# Antibody variants against a glutaredoxin-related protein

The target was a glutaredoxin-related protein from Pasteurellaceae: MKPIVYFAPWCPDTAPFFAELERLHADVEKVDMVGNPAGLKAFLKLRDNHPAFESVKQNGYIGIPALLLDNGDVVLDKDQLAAIFNK

The starting antibody Fv, numbered sequentially along each chain, was: VH: EVQLVESGAEVKKPGSSVKVSCKASGDTSSLDIYSWVRQAPGQGLEWMGGISQLFRFANYAQKFQGRVTITADESTSTAYMELSSLRSEDTAVYYCARESLLDLDDGTTTIAMDVWGQGTTVTVSS VL: QSALTQPASVSGSLGQSVTISCTGSSSDGRGFRYLSWYQQHPGKAPNLMIYDTNRASGVSNRFSGSKSGNTASLTISGLQAEDEADYYCSSFTNILSAVFGGGTKLTVL

Structure prediction before any mutation:
Amino acid sequence: MKPIVYFAPWCPDTAPFFAELERLHADVEKVDMVGNPAGLKAFLKLRDNHPAFESVKQNGYIGIPALLLDNGDVVLDKDQLAAIFNK
Amino acid sequence: EVQLVESGAEVKKPGSSVKVSCKASGDTSSLDIYSWVRQAPGQGLEWMGGISQLFRFANYAQKFQGRVTITADESTSTAYMELSSLRSEDTAVYYCARESLLDLDDGTTTIAMDVWGQGTTVTVSS
Amino acid sequence: QSALTQPASVSGSLGQSVTISCTGSSSDGRGFRYLSWYQQHPGKAPNLMIYDTNRASGVSNRFSGSKSGNTASLTISGLQAEDEADYYCSSFTNILSAVFGGGTKLTVL
Repeated sequence: MKPIVYFAPWCPDTAPFFAELERLHADVEKVDMVGNPAGLKAFLKLRDNHPAFESVKQNGYIGIPALLLDNGDVVLDKDQLAAIFNK
Repeated sequence: EVQLVESGAEVKKPGSSVKVSCKASGDTSSLDIYSWVRQAPGQGLEWMGGISQLFRFANYAQKFQGRVTITADESTSTAYMELSSLRSEDTAVYYCARESLLDLDDGTTTIAMDVWGQGTTVTVSS
Repeated sequence: QSALTQPASVSGSLGQSVTISCTGSSSDGRGFRYLSWYQQHPGKAPNLMIYDTNRASGVSNRFSGSKSGNTASLTISGLQAEDEADYYCSSFTNILSAVFGGGTKLTVL
């Protein structure tokens, strides 16, 4: 299954995150939560239940862009993407 | 059950501002998105704008850009709508409503306003 | 925002059926997404009746919604006196982006 990236177009982190994915040629499904109610609902369930969001929630951040990998891991930091996709 | 309770009726002079509150009570765990809708006497419903608490993002109908400010206080489960530079044509009932992400029978998701406040009457007169 | 067009009024006799239409003006479909119907009795807040084609909780099965292309319909069967109210369609393009139709006054004869 393809990894899924949850994002909002207006988030300042979106452009740099997608630029890194494009540099790495990562094949991901992109979910614009503002335009996709089902995507937003899925992201909220993920955020509420996944430990990767603990720190961002404690610090008052949304936690987007969020990359959900096929194995269930979540990546919030664009600097970690090379380790995942750079083969 | 969620209920939305709005602040009381207001009488305002032209040129002043009004700030209406909308407090959620009951099971508020699903509340994120508040909308504001007004209705002038004998007229239809008019969407003014709303806020997502999660995204800290407010959006406004073009007609009200520059005059309306919508905020929320997550700690008190309360949303606020402030309308400035009031005119007599702003005399209306102001409703708050919850926008909800609702599942359909086919597994897709839609948006609707499923919980409404009782409305706040604002009268603008000299 | 796309306009939503409703008839200003409709009428029907007790026990009959009536249909209220809602037509979007946008050809791209963005202004006619996520459609819902609301009932409003005089002096009261609107009440959600239909979201897309599903009935809201507690709404009588006399109310049904349908949608085809840029037109949605609310059908009320077995008309009762308490059905006399104003009815509004609404659509969202996204969260926090809604518009209402002009409303339809239903008179029960």

All structures and effects on binding described here were computed predictions, not measurements.

1. Heavy-chain L101F with light-chain R33L: a probable impairment of binding relative to the starting design, which remained the reference. Heavy-chain L101 had rested against target P37, L40 and K41, with a backbone hydrogen bond to K41, while light-chain R33 only grazed target G35. The variant could not be placed reliably on the target, leaving the cause open.

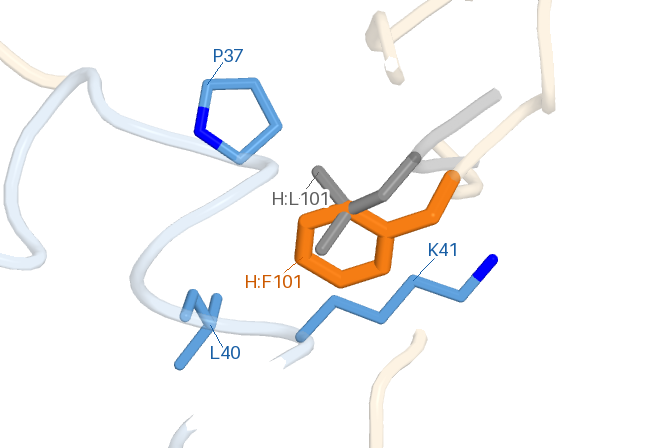
Heavy-chain L101F, with the old side chain in gray, the new one in orange, and target P37, L40 and K41 in blue. Here and below, any dashes link polar atoms that lie close in one sampled model; the text follows the consensus of the predictions, so the two can differ.

2. Engineered into the reference, heavy-chain L31Y was predicted to tighten binding. The leucine in CDR-H1 had made no steady contact, whereas tyrosine lay against the helical target residues L44, R47 and D48 and hydrogen-bonded to the last two. Its longer reach and polar tip probably suited this partly greasy, partly charged patch. Light-chain I95 also gained packing and a backbone hydrogen bond with target V34. This variant became the reference.

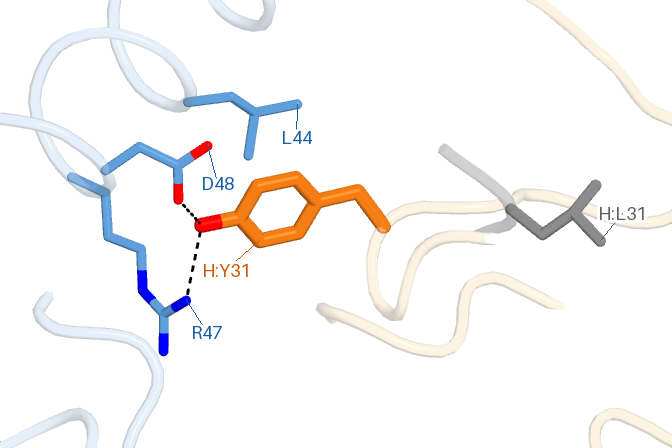
Heavy-chain L31Y beside target L44, R47 and D48, with the old binder laid onto the new pose.

3. The variant with heavy-chain D103E and light-chain I95L was expected to bind more weakly than the reference. Glutamate kept the salt bridge to target K41 but lost aspartate's packing against it, and leucine kept isoleucine's contacts with target V34 and L40. Elsewhere, heavy-chain Y31 stopped packing against target R47, and heavy-chain L101 lost its backbone hydrogen bond to target K41. These conservative mutations may together have shifted the fit.

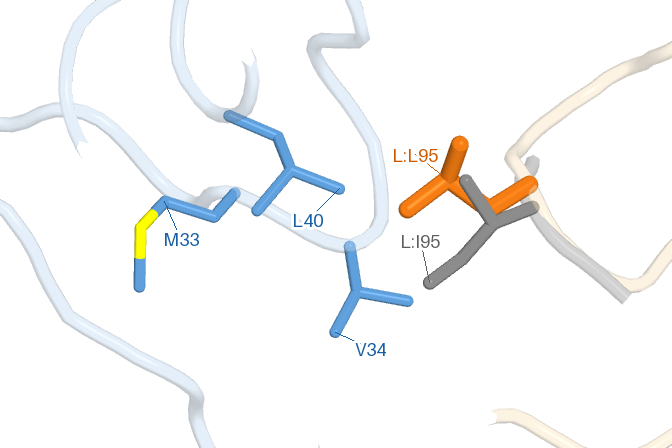
Light-chain I95L with target M33, V34 and L40.

4. Our model estimated that heavy-chain Y31V/D103E greatly diminished binding. No trustworthy bound arrangement emerged. Valine lacks the length and hydroxyl with which tyrosine had engaged target L44, R47 and D48. Since D103E had kept its salt bridge in variant 3, Y31V was the likelier cause, though it was not tested alone.

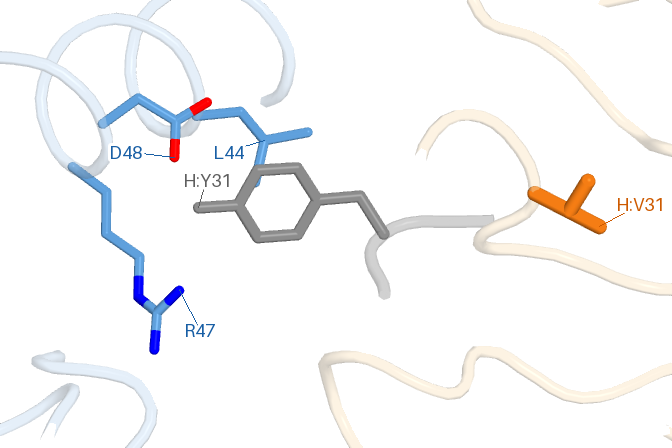
Heavy-chain Y31V laid onto the earlier design's pose, near target L44, R47 and D48.

5. Predicted binding under heavy-chain L54T/D103S was severely impaired. In the reference, L54 in CDR-H2 leaned on target I62, and D103 in CDR-H3 paired with target K41. Threonine offers less nonpolar surface and serine has no charge, so both contacts may have suffered, but the modelled complex was too uncertain to confirm this.

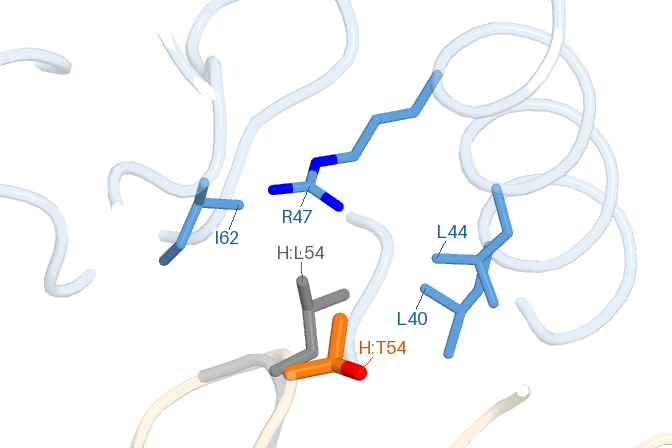
Heavy-chain L54T laid onto the earlier design's pose, near target L40, L44, R47 and I62.

6. Judged against the reference, heavy-chain F55Y conferred diminished binding in the model. This CDR-H2 phenylalanine had nestled against target M33, L40 and I62. Tyrosine kept M33 and I62 and reached target A8, W10 and I64, but left L40, and heavy-chain L101 lost its backbone hydrogen bond to target K41. A hydroxyl was perhaps costly to bury among such nonpolar neighbors.

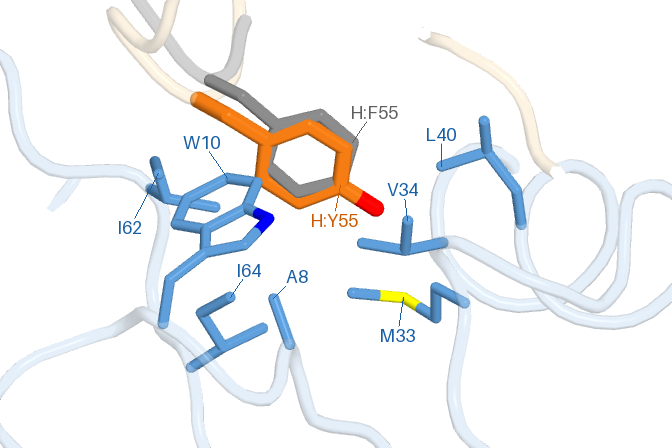
Heavy-chain F55Y among target A8, W10, M33, V34, L40, I62 and I64.

7. Heavy-chain L101Q: probably a wash for binding. Like leucine, glutamine lay along target P37, L40 and K41 and made the backbone hydrogen bond to K41. This CDR-H3 position apparently did not require a fully hydrophobic side chain. The reference kept its leucine.

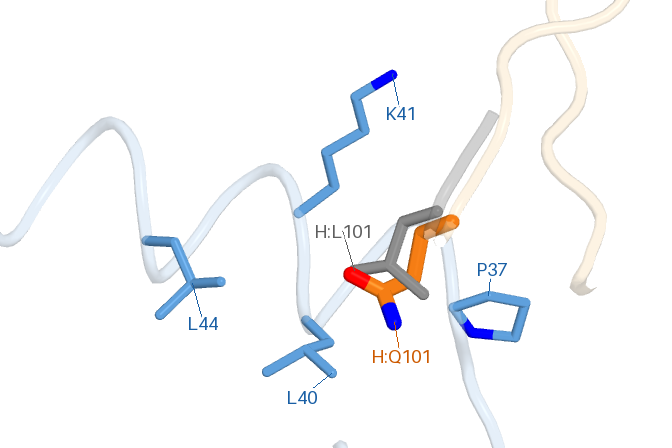
Heavy-chain L101Q with target P37, L40, K41 and L44.

8. Introduced into the reference, heavy-chain F57H tightened predicted binding by a wide margin. Both the old and new rings at this CDR-H2 position sat against target W10, so the contacts did not explain the gain. A smaller, more polar ring may simply have been a better match beside the tryptophan. The mutation was carried forward.

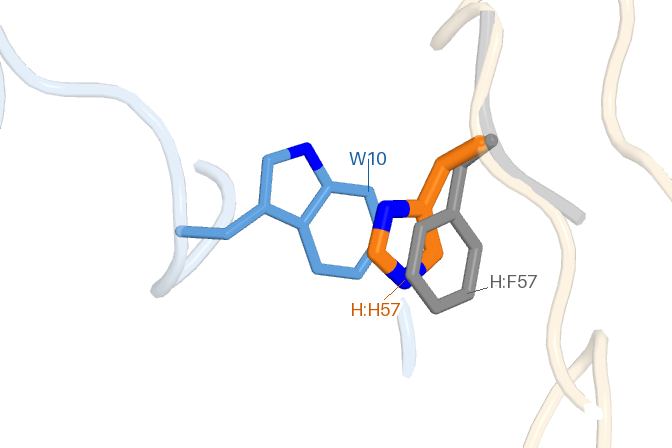
Heavy-chain F57H beside target W10.

9. The heavy-chain E99V/T108D variant was expected to show stronger binding than the reference. Neither glutamate nor valine at position 99 held a steady target contact. Nor had threonine at 108, and the new aspartate merely brushed target A38. An indirect effect on the shape of CDR-H3 was possible, but neither mutation could be credited alone. Both joined the reference.

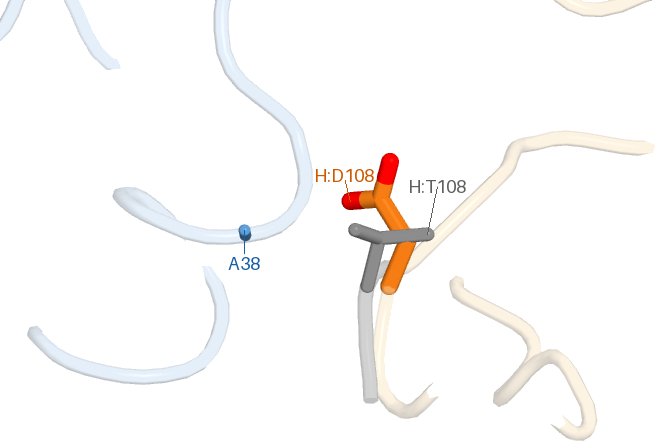
Heavy-chain T108D near target A38.

10. Our model estimated that heavy-chain Y31R/D108I diminished binding. Arginine kept the contact with target L44 and formed a salt bridge to target D48, but brought its positive charge close to target R47, which tyrosine had hydrogen-bonded. Repulsion there may have offset the new ion pair. Isoleucine also lost the faint contact with target A38. In the light chain, I95 left target L40, while Y34 gained a hydrogen bond to the backbone of target G35.

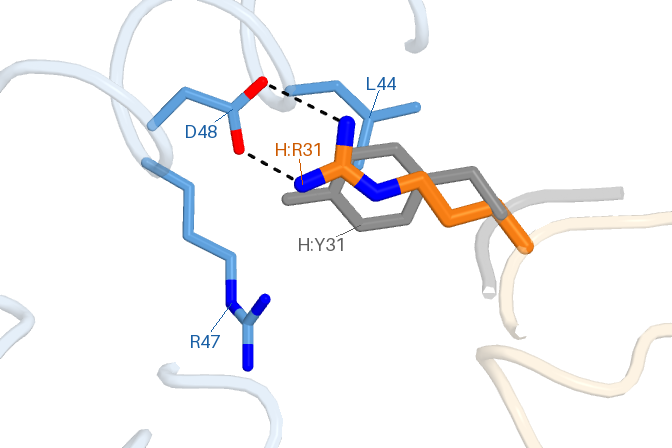
Heavy-chain Y31R with target L44, R47 and D48.

11. Under light-chain N94Y, computed binding was impaired. Asparagine and tyrosine at this CDR-L3 position both touched target V34, and heavy-chain F55 now reached that valine too. The contacts offered no clear reason for the decline.

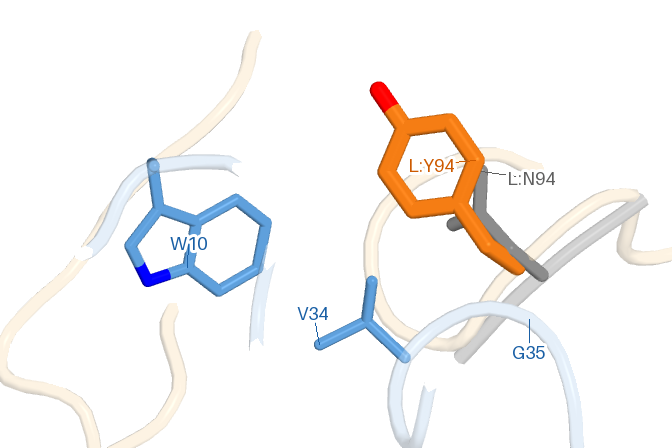
Light-chain N94Y near target W10, V34 and G35.

12. Compared with the reference, heavy-chain Y31W with light-chain Y34R conferred weaker predicted binding. Tryptophan still met target L44 but lost tyrosine's hydrogen bonds to target R47 and D48 and its packing against D48. The arginine in CDR-L1 stayed on target P37 and added a hydrogen bond to the backbone of target G35. The lost polar contacts were a plausible cause, although a cost from arginine could not be excluded.

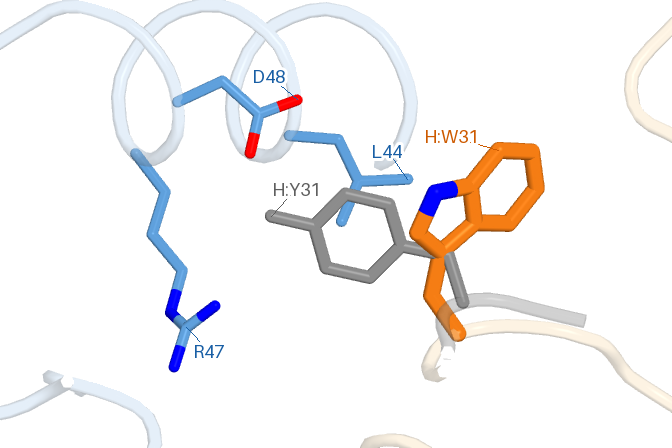
Heavy-chain Y31W with target L44, R47 and D48.

13. Light-chain I95P: a probable large impairment of binding. Isoleucine had packed against target V34 and L40 and formed a backbone-to-backbone hydrogen bond with V34. Proline only skimmed those residues and lost the bond, and heavy-chain F55 lost contact with target A8. Proline has no amide hydrogen to donate and restricts the backbone, either of which could have disrupted this pairing.

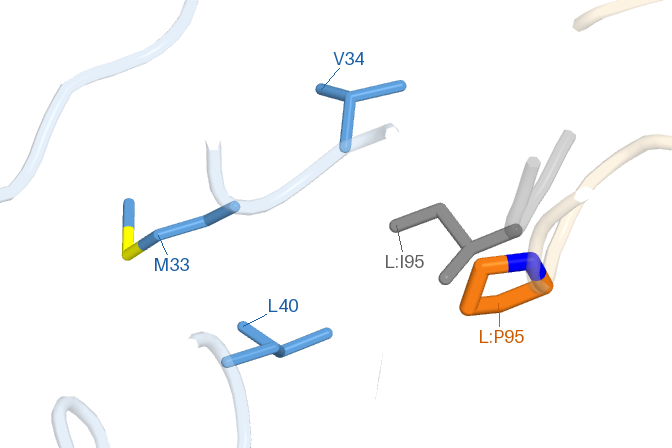
Light-chain I95P with target M33, V34 and L40.

14. Built into the reference, heavy-chain F55V and light-chain Y34F were predicted to loosen binding. Heavy-chain F55 by now spanned target A8, W10, M33, L40, I62 and I64, whereas valine reached only W10 and I62, suggesting an underfilled hydrophobic site. The light-chain ring stayed against target P37, and heavy-chain L54 picked up target L44.

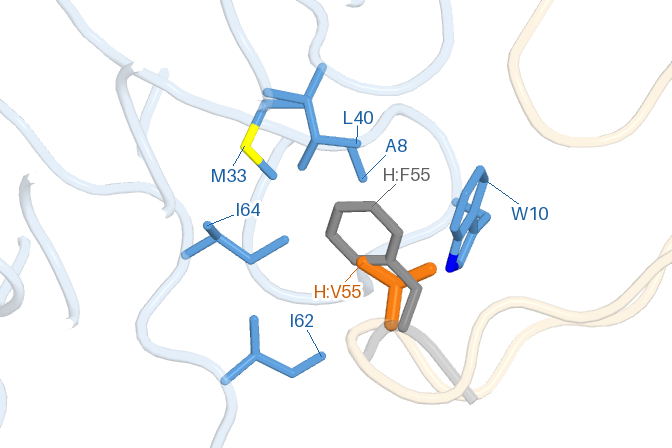
Heavy-chain F55V among target A8, W10, M33, L40, I62 and I64.

15. The heavy-chain T109L/I111R variant was expected to bind far more weakly than the reference. Both original CDR-H3 residues had rested on target P37, with T109 also covering target A38. The variant had no dependable placement from which to read new contacts. Added bulk and charge may have been a poor match for these small, nonpolar target residues.

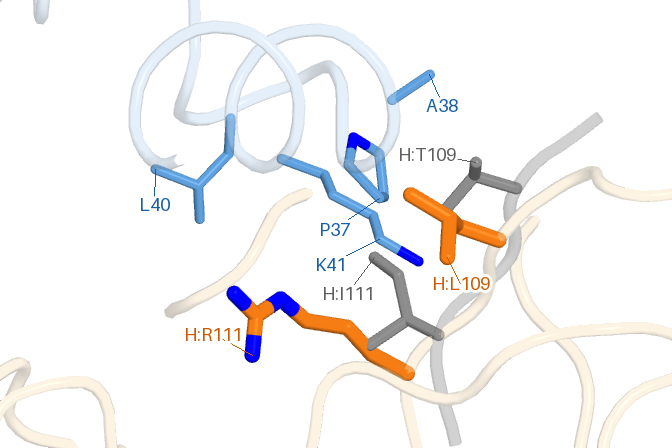
Heavy-chain T109L/I111R near target P37, A38, L40 and K41.

16. Our model estimated that light-chain Y34F alone left binding essentially unchanged. The ring met target P37 with or without its hydroxyl, and light-chain R33 gained a hydrogen bond to the backbone of target G35. This pointed to heavy-chain F55V as the main liability in variant 14. The reference retained its tyrosine.

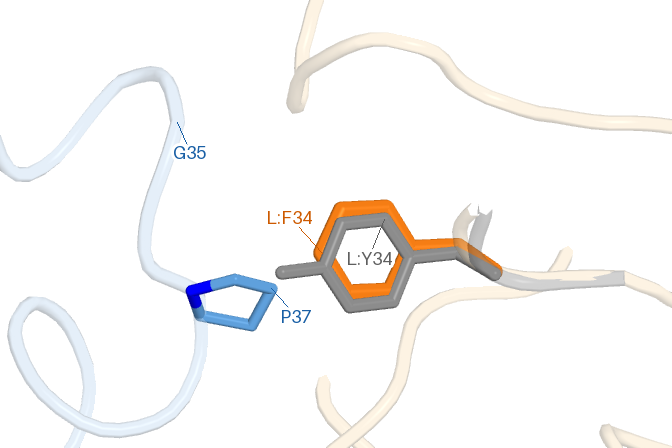
Light-chain Y34F beside target G35 and P37.

17. Modelled binding under heavy-chain L54G was impaired. Without a side chain, the position hardly reached target I62. Heavy-chain Y31 gained packing against I62 and lost it against target D48, as though it had shifted toward the space leucine had vacated.

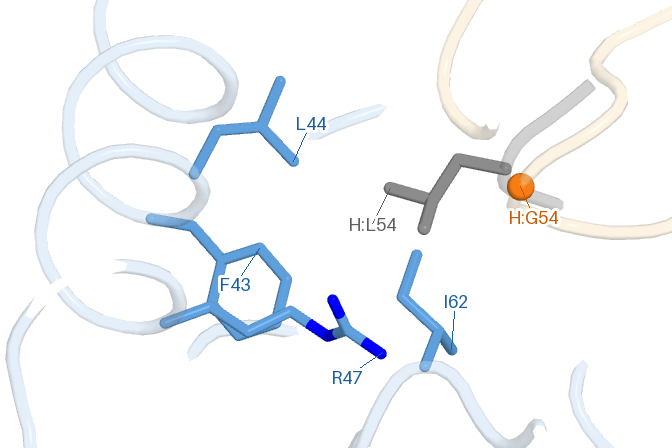
Heavy-chain L54G with target F43, L44, R47 and I62.

The best design overall was variant 9, which carried heavy-chain L31Y/F57H/E99V/T108D and an unchanged light chain. It had a confidently modelled interface and was predicted to bind far better than the starting design.

Its sequence was: VH: EVQLVESGAEVKKPGSSVKVSCKASGDTSSYDIYSWVRQAPGQGLEWMGGISQLFRHANYAQKFQGRVTITADESTSTAYMELSSLRSEDTAVYYCARVSLLDLDDGDTTIAMDVWGQGTTVTVSS VL: QSALTQPASVSGSLGQSVTISCTGSSSDGRGFRYLSWYQQHPGKAPNLMIYDTNRASGVSNRFSGSKSGNTASLTISGLQAEDEADYYCSSFTNILSAVFGGGTKLTVL

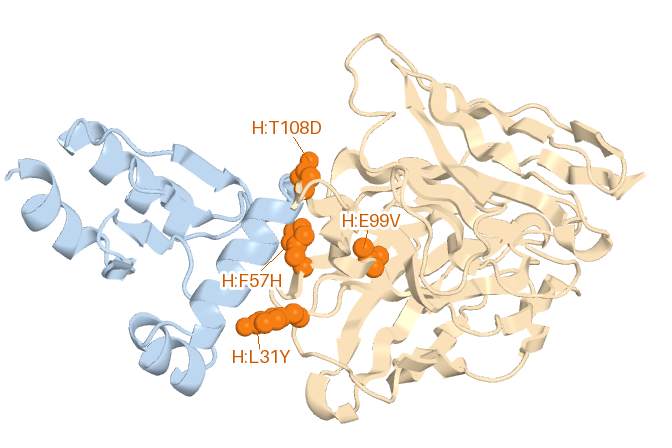
The final complex, with the target in pale blue, the binder in pale orange and side chains that differ from the start as orange spheres.

In the heavy chain, the predictions favored tyrosine at 31, able to pack against target L44 while hydrogen-bonding to target R47 and D48. In CDR-H2 they favored leucine at 54 against target I62, phenylalanine at 55 in the hydrophobic site around target M33, L40 and I62, and histidine at 57 beside target W10. Heavy-chain R56 hydrogen-bonded to the backbone of target G60 but was never varied. In CDR-H3, the best design kept leucine at 101, where glutamine was also tolerated, aspartate at 103 facing target K41, and T109 and I111 over target P37. Heavy-chain V99 and D108 helped as a pair despite little direct contact.

In the light chain, the predictions favored asparagine over tyrosine at 94 and isoleucine at 95, with its backbone free to pair with target V34. Either tyrosine or phenylalanine served at 34.

The clearest substitutions to avoid were light-chain I95P and N94Y, and heavy-chain L54G, F55Y and, by inference, F55V. Replacing heavy-chain Y31, D103, T109 or I111 also lowered predicted binding, though always alongside another mutation, so their individual costs remained uncertain.